How does a small helical protein hold on to a surface that mixes oily patches with charged side chains? At this site on the antibiotic biosynthesis monooxygenase from Mycobacterium montefiorense, prolines and leucines lie near lysines, arginines and an aspartate. A binder has to cover nonpolar carbon without cutting those charges off from water or a suitable partner.

The target sequence: MTVTVILELKFKPEEVGAGRELMGRTLQVTRGFEGNVRTDVLVNEDDEAHWLVYEIWESVEHDEAYRAFRAGEGKVTQLPPLLAAPPVKTRYTTTDI

The starting binder, 80 residues long: EPEWARQLREQLRGRMSEEDIEEVVRLMREAIEAEARAEGGSLSDEEETAYYYLIMLYGPDPNNPEALKAQLRALIKALQ

Here is the predicted structure of the unmutated complex.
Amino acid sequence: MTVTVILELKFKPEEVGAGRELMGRTLQVTRGFEGNVRTDVLVNEDDEAHWLVYEIWESVEHDEAYRAFRAGEGKVTQLPPLLAAPPVKTRYTTTDI
Amino acid sequence: EPEWARQLREQLRGRMSEEDIEEVVRLMREAIEAEARAEGGSLSDEEETAYYYLIMLYGPDPNNPEALKAQLRALIKALQ
Repeated sequence: MTVTVILELKFKPEEVGAGRELMGRTLQVTRGFEGNVRTDVLVNEDDEAHWLVYEIWESVEHDEAYRAFRAGEGKVTQLPPLLAAPPVKTRYTTTDI
Repeated sequence: EPEWARQLREQLRGRMSEEDIEEVVRLMREAIEAEARAEGGSLSDEEETAYYYLIMLYGPDPNNPEALKAQLRALIKALQ
């Protein structure tokens, strides 16, 4: 069963350009990772520094394998210094409402 | 208290009990201190904040306090 992950990022205003470049490279890896169904970056219409990274994974196991990669070999240590606020990552399942 | 701790409390408000928030803040401080010792000194305020963001960026969902505490305890132990 697929899962959806939403990662909220708030960039320092002066770092949005660097964030765009870094996340462009980072998410190419994400989109190629086993089980990634899609990954989109949504930018707040009123605040270009406020993003949601919208990810769909084939299963919880695929999401967790990707997360393990990013906690180790794939760690993106360049990202935290660009942020103005702590990231928020939440996982959802789809319902039949 | 340091800025990262204020941010962490704010991030966790409404997601877990106040008791759990205090335990997570305590464990985060211990993890940061262990990292500083492993580096042979202290971390700057910016470095501490970056470490906190990195943990939260790729760690467990903050709505799961037991998983977050377990992650922090494992980091502390690995740095002993």

Every structure and outcome here comes from computation, and none has been checked at the bench. The binder initially meets the target through helix 1, helix 3 and the loop that follows. Each round mutates the incumbent, meaning the best design so far.

Round 1 puts lysine in place of Leu57, a helix 3 residue resting against the target's Leu7, Leu79 and Pro87. This is predicted to weaken binding greatly, so the starting design stays. No reliable complex emerges, probably because a charge is costly to bury among nonpolar side chains.

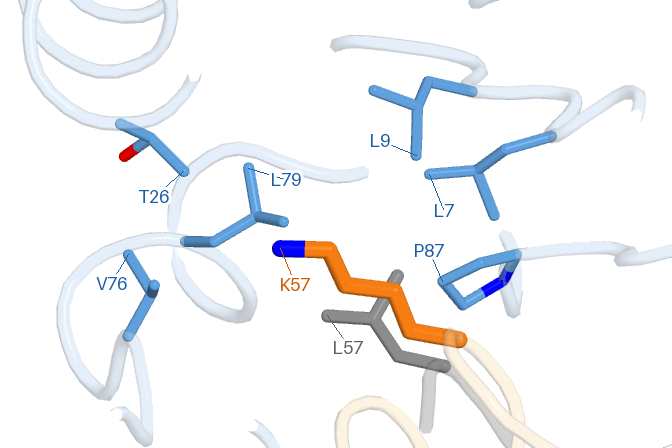
Lysine in place of Leu57 near the target's Leu7, Leu79 and Pro87, with the old side chain gray, the new one orange and target residues blue. In every panel, a dashed line is a polar contact in that particular model; a bond that most other predictions lack is treated as absent in the text.

Round 2 tries tryptophan in place of Gln7 and isoleucine in place of Gln11. Both helix 1 glutamines touch the target's Pro86, and Gln11 hydrogen bonds to its Pro87 backbone. The pair is expected to reduce affinity sharply and is dropped. The binder's placement becomes uncertain, and neither mutation can be singled out.

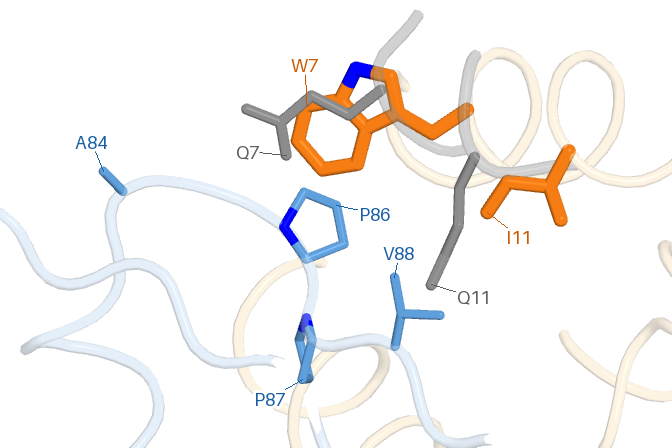
Tryptophan in place of Gln7 and isoleucine in place of Gln11, near the target's Pro86, Pro87 and Val88.

Round 3 places lysine in place of Pro62, a loop residue that only grazes the target's Lys89. The mutation is predicted to strengthen binding and joins the incumbent. Oddly, the lysine sits near a like charge, the target's Arg91. Elsewhere, binder Glu35 gains a salt bridge to target Lys75, and binder Met56 and Leu57 reach target Pro87 and Pro80 respectively, while Gln11 and Asp61 lose their hydrogen bonds to the target backbone. Removing proline may let the binder settle differently.

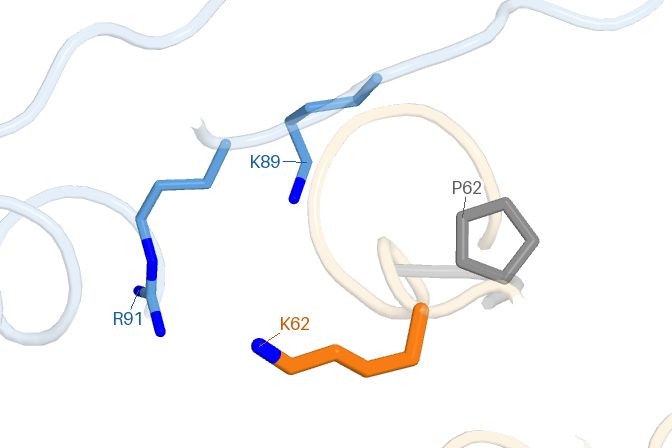
Lysine in place of Pro62, beside the target's Lys89 and Arg91.

Round 4 tests tryptophan in place of Leu54, which lies on helix 3 against the target's Lys75, Thr77 and Pro80. It is expected to reduce affinity severely, and leucine stays. Tryptophan keeps only Lys75, and binder Gly59 loses its backbone hydrogen bond to target Lys89. The large ring probably cannot fit where leucine does.

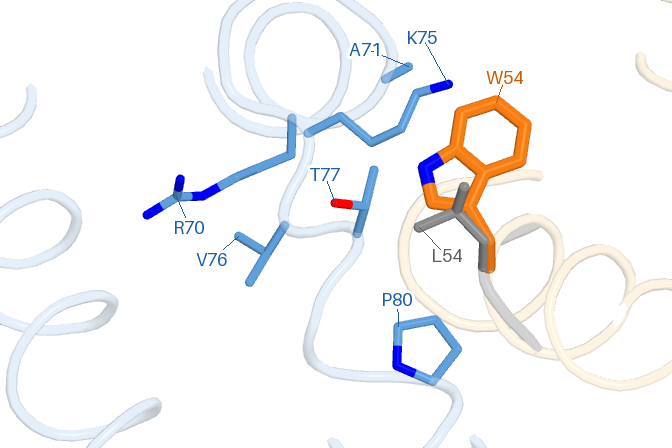
Tryptophan in place of Leu54, with the target's Lys75, Thr77 and Pro80.

Round 5 has asparagine in place of Tyr53, whose ring extends from helix 3 across the target's Pro80, Leu83, Ala85, Pro86 and Pro87. The swap is predicted to weaken binding drastically and is discarded. No dependable arrangement is found. A short amide presumably cannot replace a broad aromatic face on this nonpolar stretch.

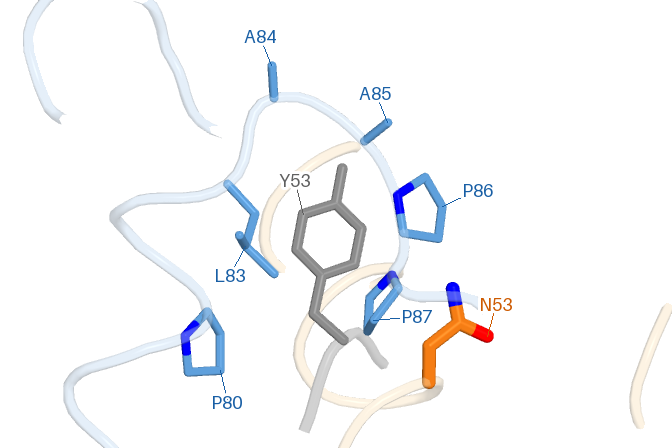
Asparagine in place of Tyr53, near the target's Pro80, Leu83, Pro86 and Pro87.

In round 6, glutamate goes in place of Gln11, which now just brushes the target's Val88. This is expected to reduce affinity, so the incumbent stands. Glutamate finds no lasting partner, and the binder's Leu54 and Gly59 lose their contacts with target Thr77 and Lys89 respectively. A carboxylate likely prefers water to this nonpolar surface.

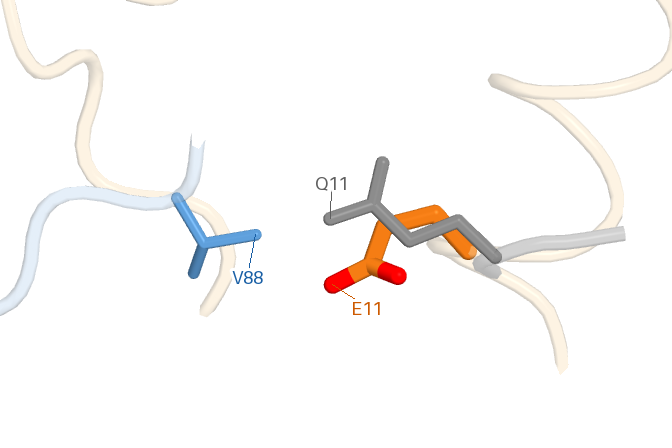
Glutamate in place of Gln11, near the target's Val88.

Round 7 sets leucine in place of Asp61, a loop residue that lies against the target's Lys89 and forms a salt bridge with it, though it is also near the target's Asp63. The mutation is predicted to weaken binding greatly and is rejected. The complex is no longer well defined, suggesting that the salt bridge, or aspartate's influence on loop shape, outweighs the nearby repulsion.

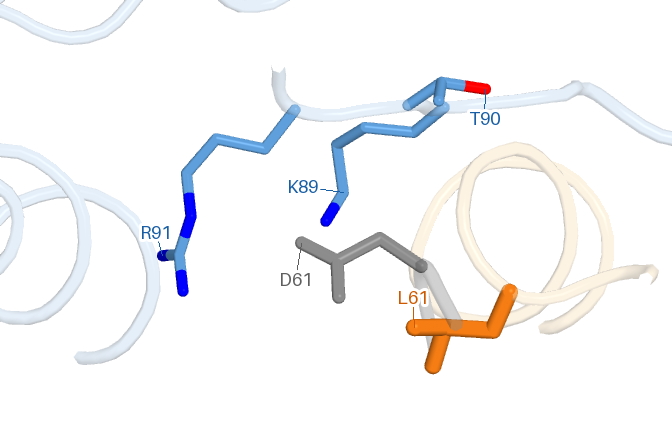
Leucine in place of Asp61, overlaid on the earlier design's pose, with the target's Lys89, Thr90 and Arg91.

Round 8 uses leucine in place of Gln7, currently in faint contact with the target's Pro86. It is expected to reduce affinity, and glutamine is kept. Yet leucine sits more fully against Pro86, and binder Glu39 gains a salt bridge to target Lys75. The contacts do not account for this result.

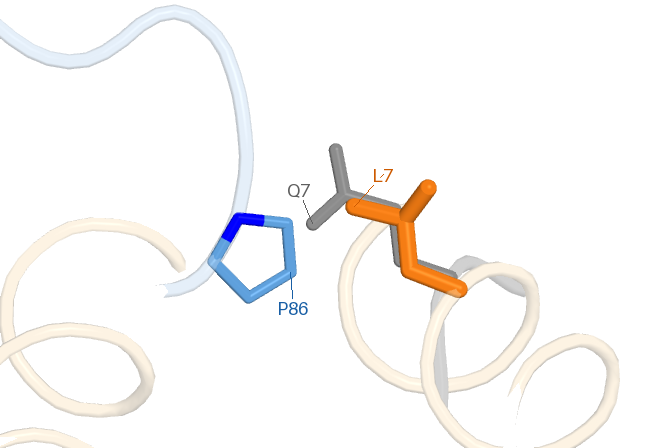
Leucine in place of Gln7, beside the target's Pro86.

Round 9 examines glutamine in place of Lys62, the binder residue close to the target's Arg91. The change is predicted to weaken binding, so lysine remains. Glutamine touches target Val88 and hydrogen bonds to the Pro87 backbone, and binder Gln11 and Tyr58 also gain hydrogen bonds. However, the bridge from binder Glu35 to target Lys75 disappears, as does Leu54's contact with target Thr77. Lysine may support a better overall seating, so proline removal alone may not explain round 3.

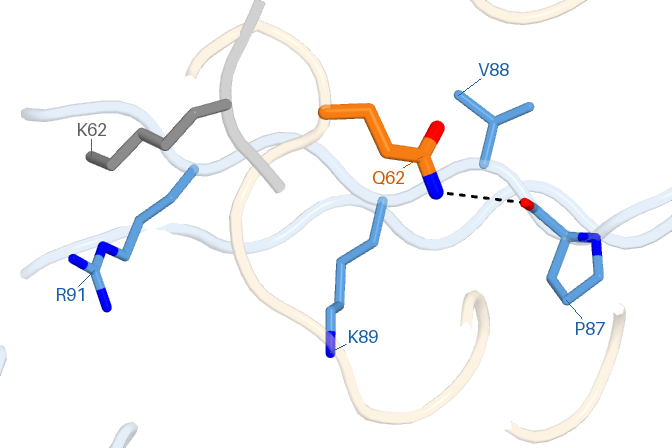
Glutamine in place of Lys62, with the target's Pro87, Val88 and Arg91.

Round 10 combines leucine in place of Gln11, which skims the target's Val88, with phenylalanine in place of Tyr52, a helix 3 residue against the target's Pro86. Together they are expected to enhance affinity, and both enter the incumbent. Leu11 covers Pro86 and Val88, while Phe52 keeps the Pro86 contact. Better nonpolar coverage is a plausible reason, though the credit cannot be divided.

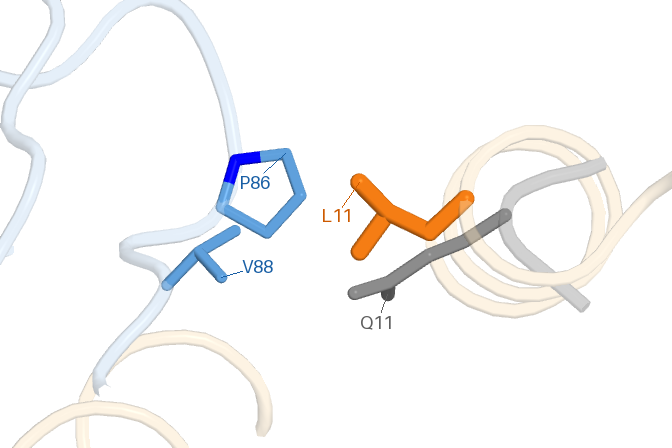
Leucine in place of Gln11, with the target's Pro86 and Val88.

Round 11 brings histidine in place of Tyr53, the binder's ring over the target's Pro80, Leu83 and Ala85 through Pro87. This is predicted to weaken binding sharply, and tyrosine stays. Histidine retains those neighbors and adds a hydrogen bond to the Pro80 backbone, but binder Leu11, Leu54 and Tyr58 each lose contact area. A smaller, more polar ring probably seats the interface less well.

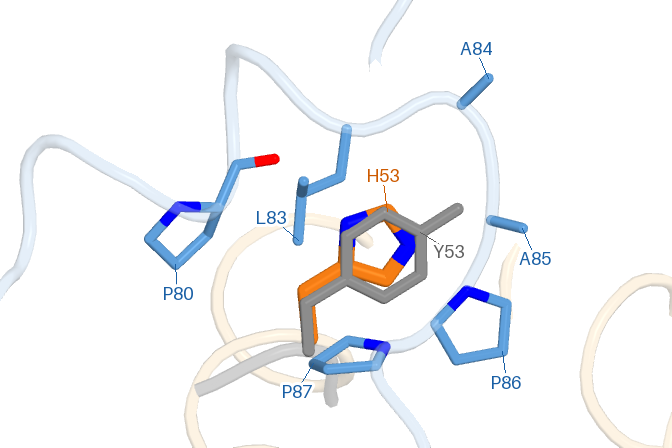
Histidine in place of Tyr53, among the target's Pro80, Leu83, Ala85, Pro86 and Pro87.

Round 12 pairs methionine in place of Tyr58, which meets the target's Arg70 and Ala71 from helix 3, with isoleucine in place of Asn63, a loop residue grazing the target's Thr90. The combination is expected to reduce affinity and is set aside. Methionine keeps only Ala71, and isoleucine has no consistent partner. Binder Asp61 switches its salt bridge from target Lys89 to Arg67, and the backbone bond to Lys89 passes from binder Gly59 to Leu57. Either mutation could cause this rearrangement.

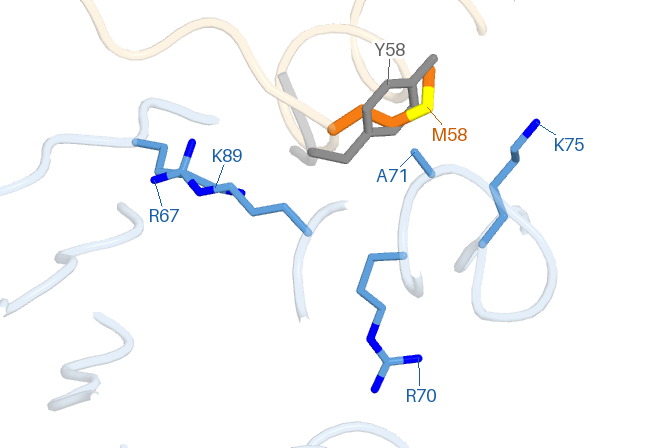
Methionine in place of Tyr58, near the target's Arg67, Arg70 and Ala71.

Round 13 tries alanine in place of Leu11, which covers the target's Pro86 and Val88. Alone, this mutation is predicted to weaken binding, so leucine is retained. Alanine makes no persistent contact and nothing else shifts notably, which suggests that leucine's reach across this patch matters.

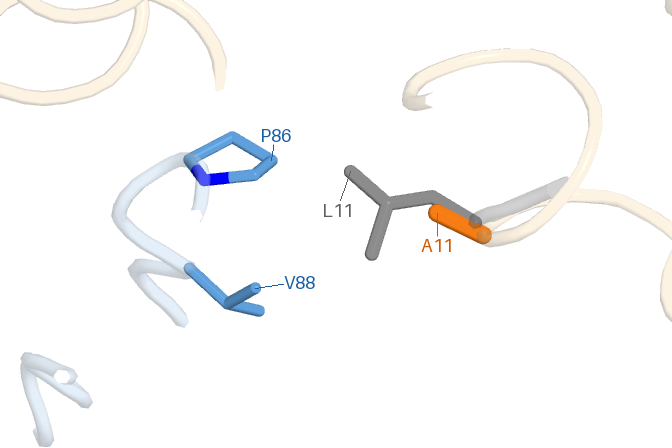
Alanine in place of Leu11, near the target's Pro86 and Val88.

Round 14 puts asparagine in place of Leu11, over the target's Pro86 and Val88, and phenylalanine in place of Leu54, against its Lys75, Thr77 and Pro80. The two are expected to reduce affinity steeply, and neither is kept. Asparagine only brushes its neighbors, phenylalanine trades Thr77 and Pro80 for Ala71, and binder Glu35 loses its salt bridge. Both echo earlier losses at these positions, but their shares are unknown.

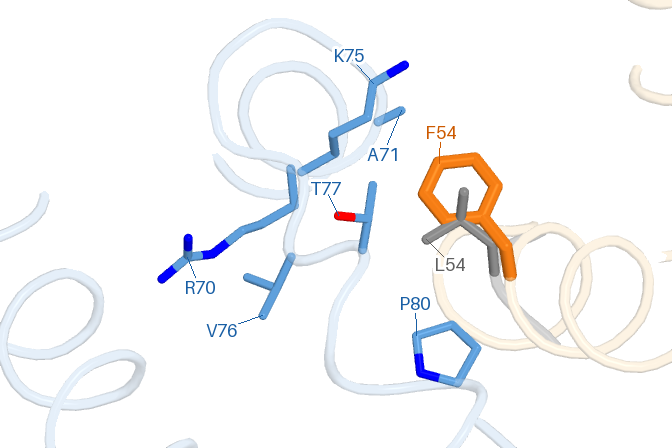
Phenylalanine in place of Leu54, with the target's Ala71, Lys75, Thr77 and Pro80.

Round 15 tests asparagine in place of Ala50, a helix 3 residue lightly touching the target's Pro80. Affinity is expected to stay about the same, and the incumbent is unchanged. Asparagine reaches Pro80 and Pro81, but the extra contact may merely offset the cost of partly covering an amide.

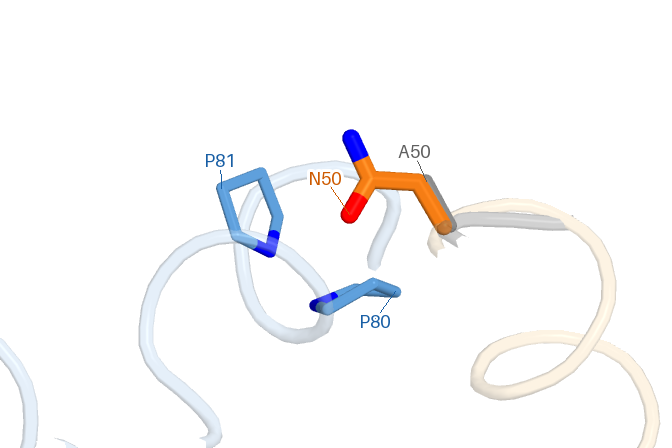
Asparagine in place of Ala50, beside the target's Pro80 and Pro81.

Round 16 has tryptophan in place of Tyr53, again over the target's Pro80, Leu83 and Ala85 through Pro87. It is predicted to weaken binding, though less than histidine does, and is not adopted. Tryptophan keeps those contacts and adds Ala84, while binder Leu11 loses target Val88. A large aromatic seems to suit the patch, but this one may displace helix 1.

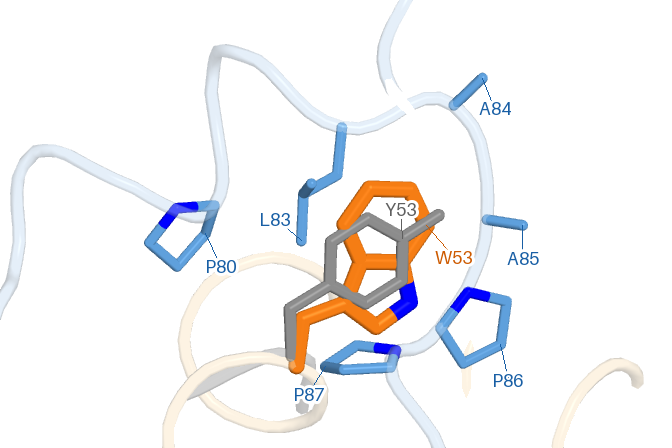
Tryptophan in place of Tyr53, with the target's Pro80 and Leu83 through Pro87.

Round 17 introduces valine in place of Met56, on helix 3 against the target's Pro87, and asparagine in place of Pro60, a loop residue skimming the target's Lys89. A large drop in affinity is expected, so both are discarded. Valine scarcely reaches Pro87, asparagine has no stable contact, and the binder's Glu35 bridge and some Leu11 and Leu57 contacts go. Shorter reach, a looser loop or both could be responsible.

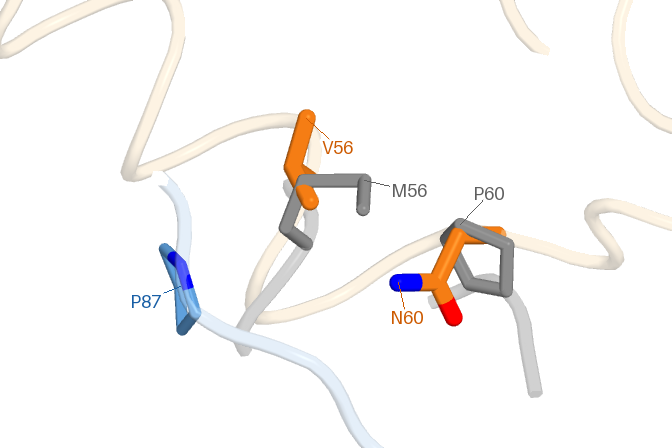
Valine in place of Met56 and asparagine in place of Pro60, with the target's Pro87.

Round 18 puts serine in place of Leu57, now touching the target's Leu7, Leu79, Pro80 and Pro87. Binding is predicted to remain about the same, and the incumbent keeps leucine. Serine retains only Pro87, while binder Asp61 gains contact with target Thr90. The lysine in round 1, tried on the starting design, therefore probably suffers from its charge or length more than from the loss of leucine.

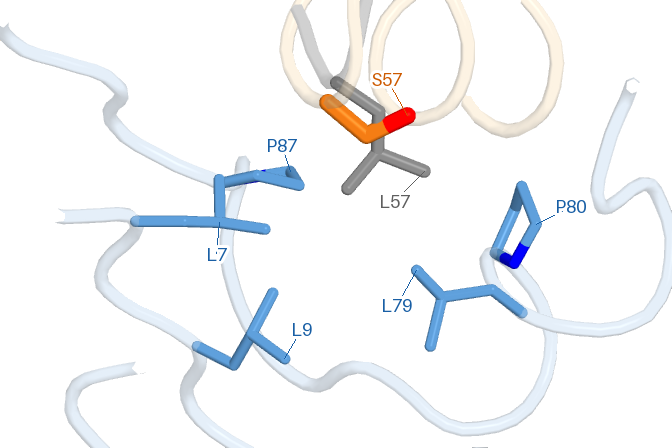
Serine in place of Leu57, near the target's Leu7, Leu79, Pro80 and Pro87.

The best design overall carries lysine in place of Pro62, leucine in place of Gln11 and phenylalanine in place of Tyr52. Its interface is modelled with confidence, and it is predicted to bind far more strongly than the start.

Its sequence: EPEWARQLRELLRGRMSEEDIEEVVRLMREAIEAEARAEGGSLSDEEETAYFYLIMLYGPDKNNPEALKAQLRALIKALQ

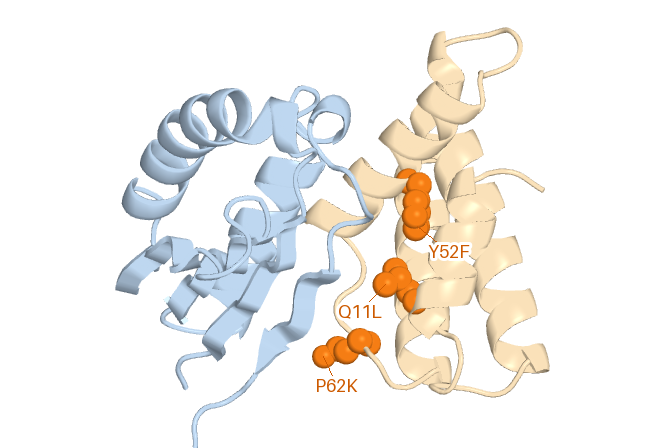
The final complex, with the target pale blue, the binder pale orange and side chains that differ from the start shown as orange spheres.

The predictions favor a well-fitted nonpolar cover for the target's proline-rich loop. On the binder, that means tyrosine at 53, leucine at 54 and leucine at 11 reaching target Pro86 and Val88. Phe52, Met56 and Tyr58 add contacts, although none is changed in isolation. Around this center, the favored design pairs binder Asp61 with target Lys89 and binder Glu35 with target Lys75, keeps Gly59's backbone hydrogen bond, and has lysine at 62 despite the target's nearby Arg91.

The predictions argue against smaller polar residues or tryptophan at binder position 53, bulky rings at 54, alanine or glutamate at 11, and leucine at 7 or 61. Position 57 accepts leucine or serine, but lysine is best avoided. Extra local contacts are a poor guide here, since several mutations add them and are still predicted to weaken binding.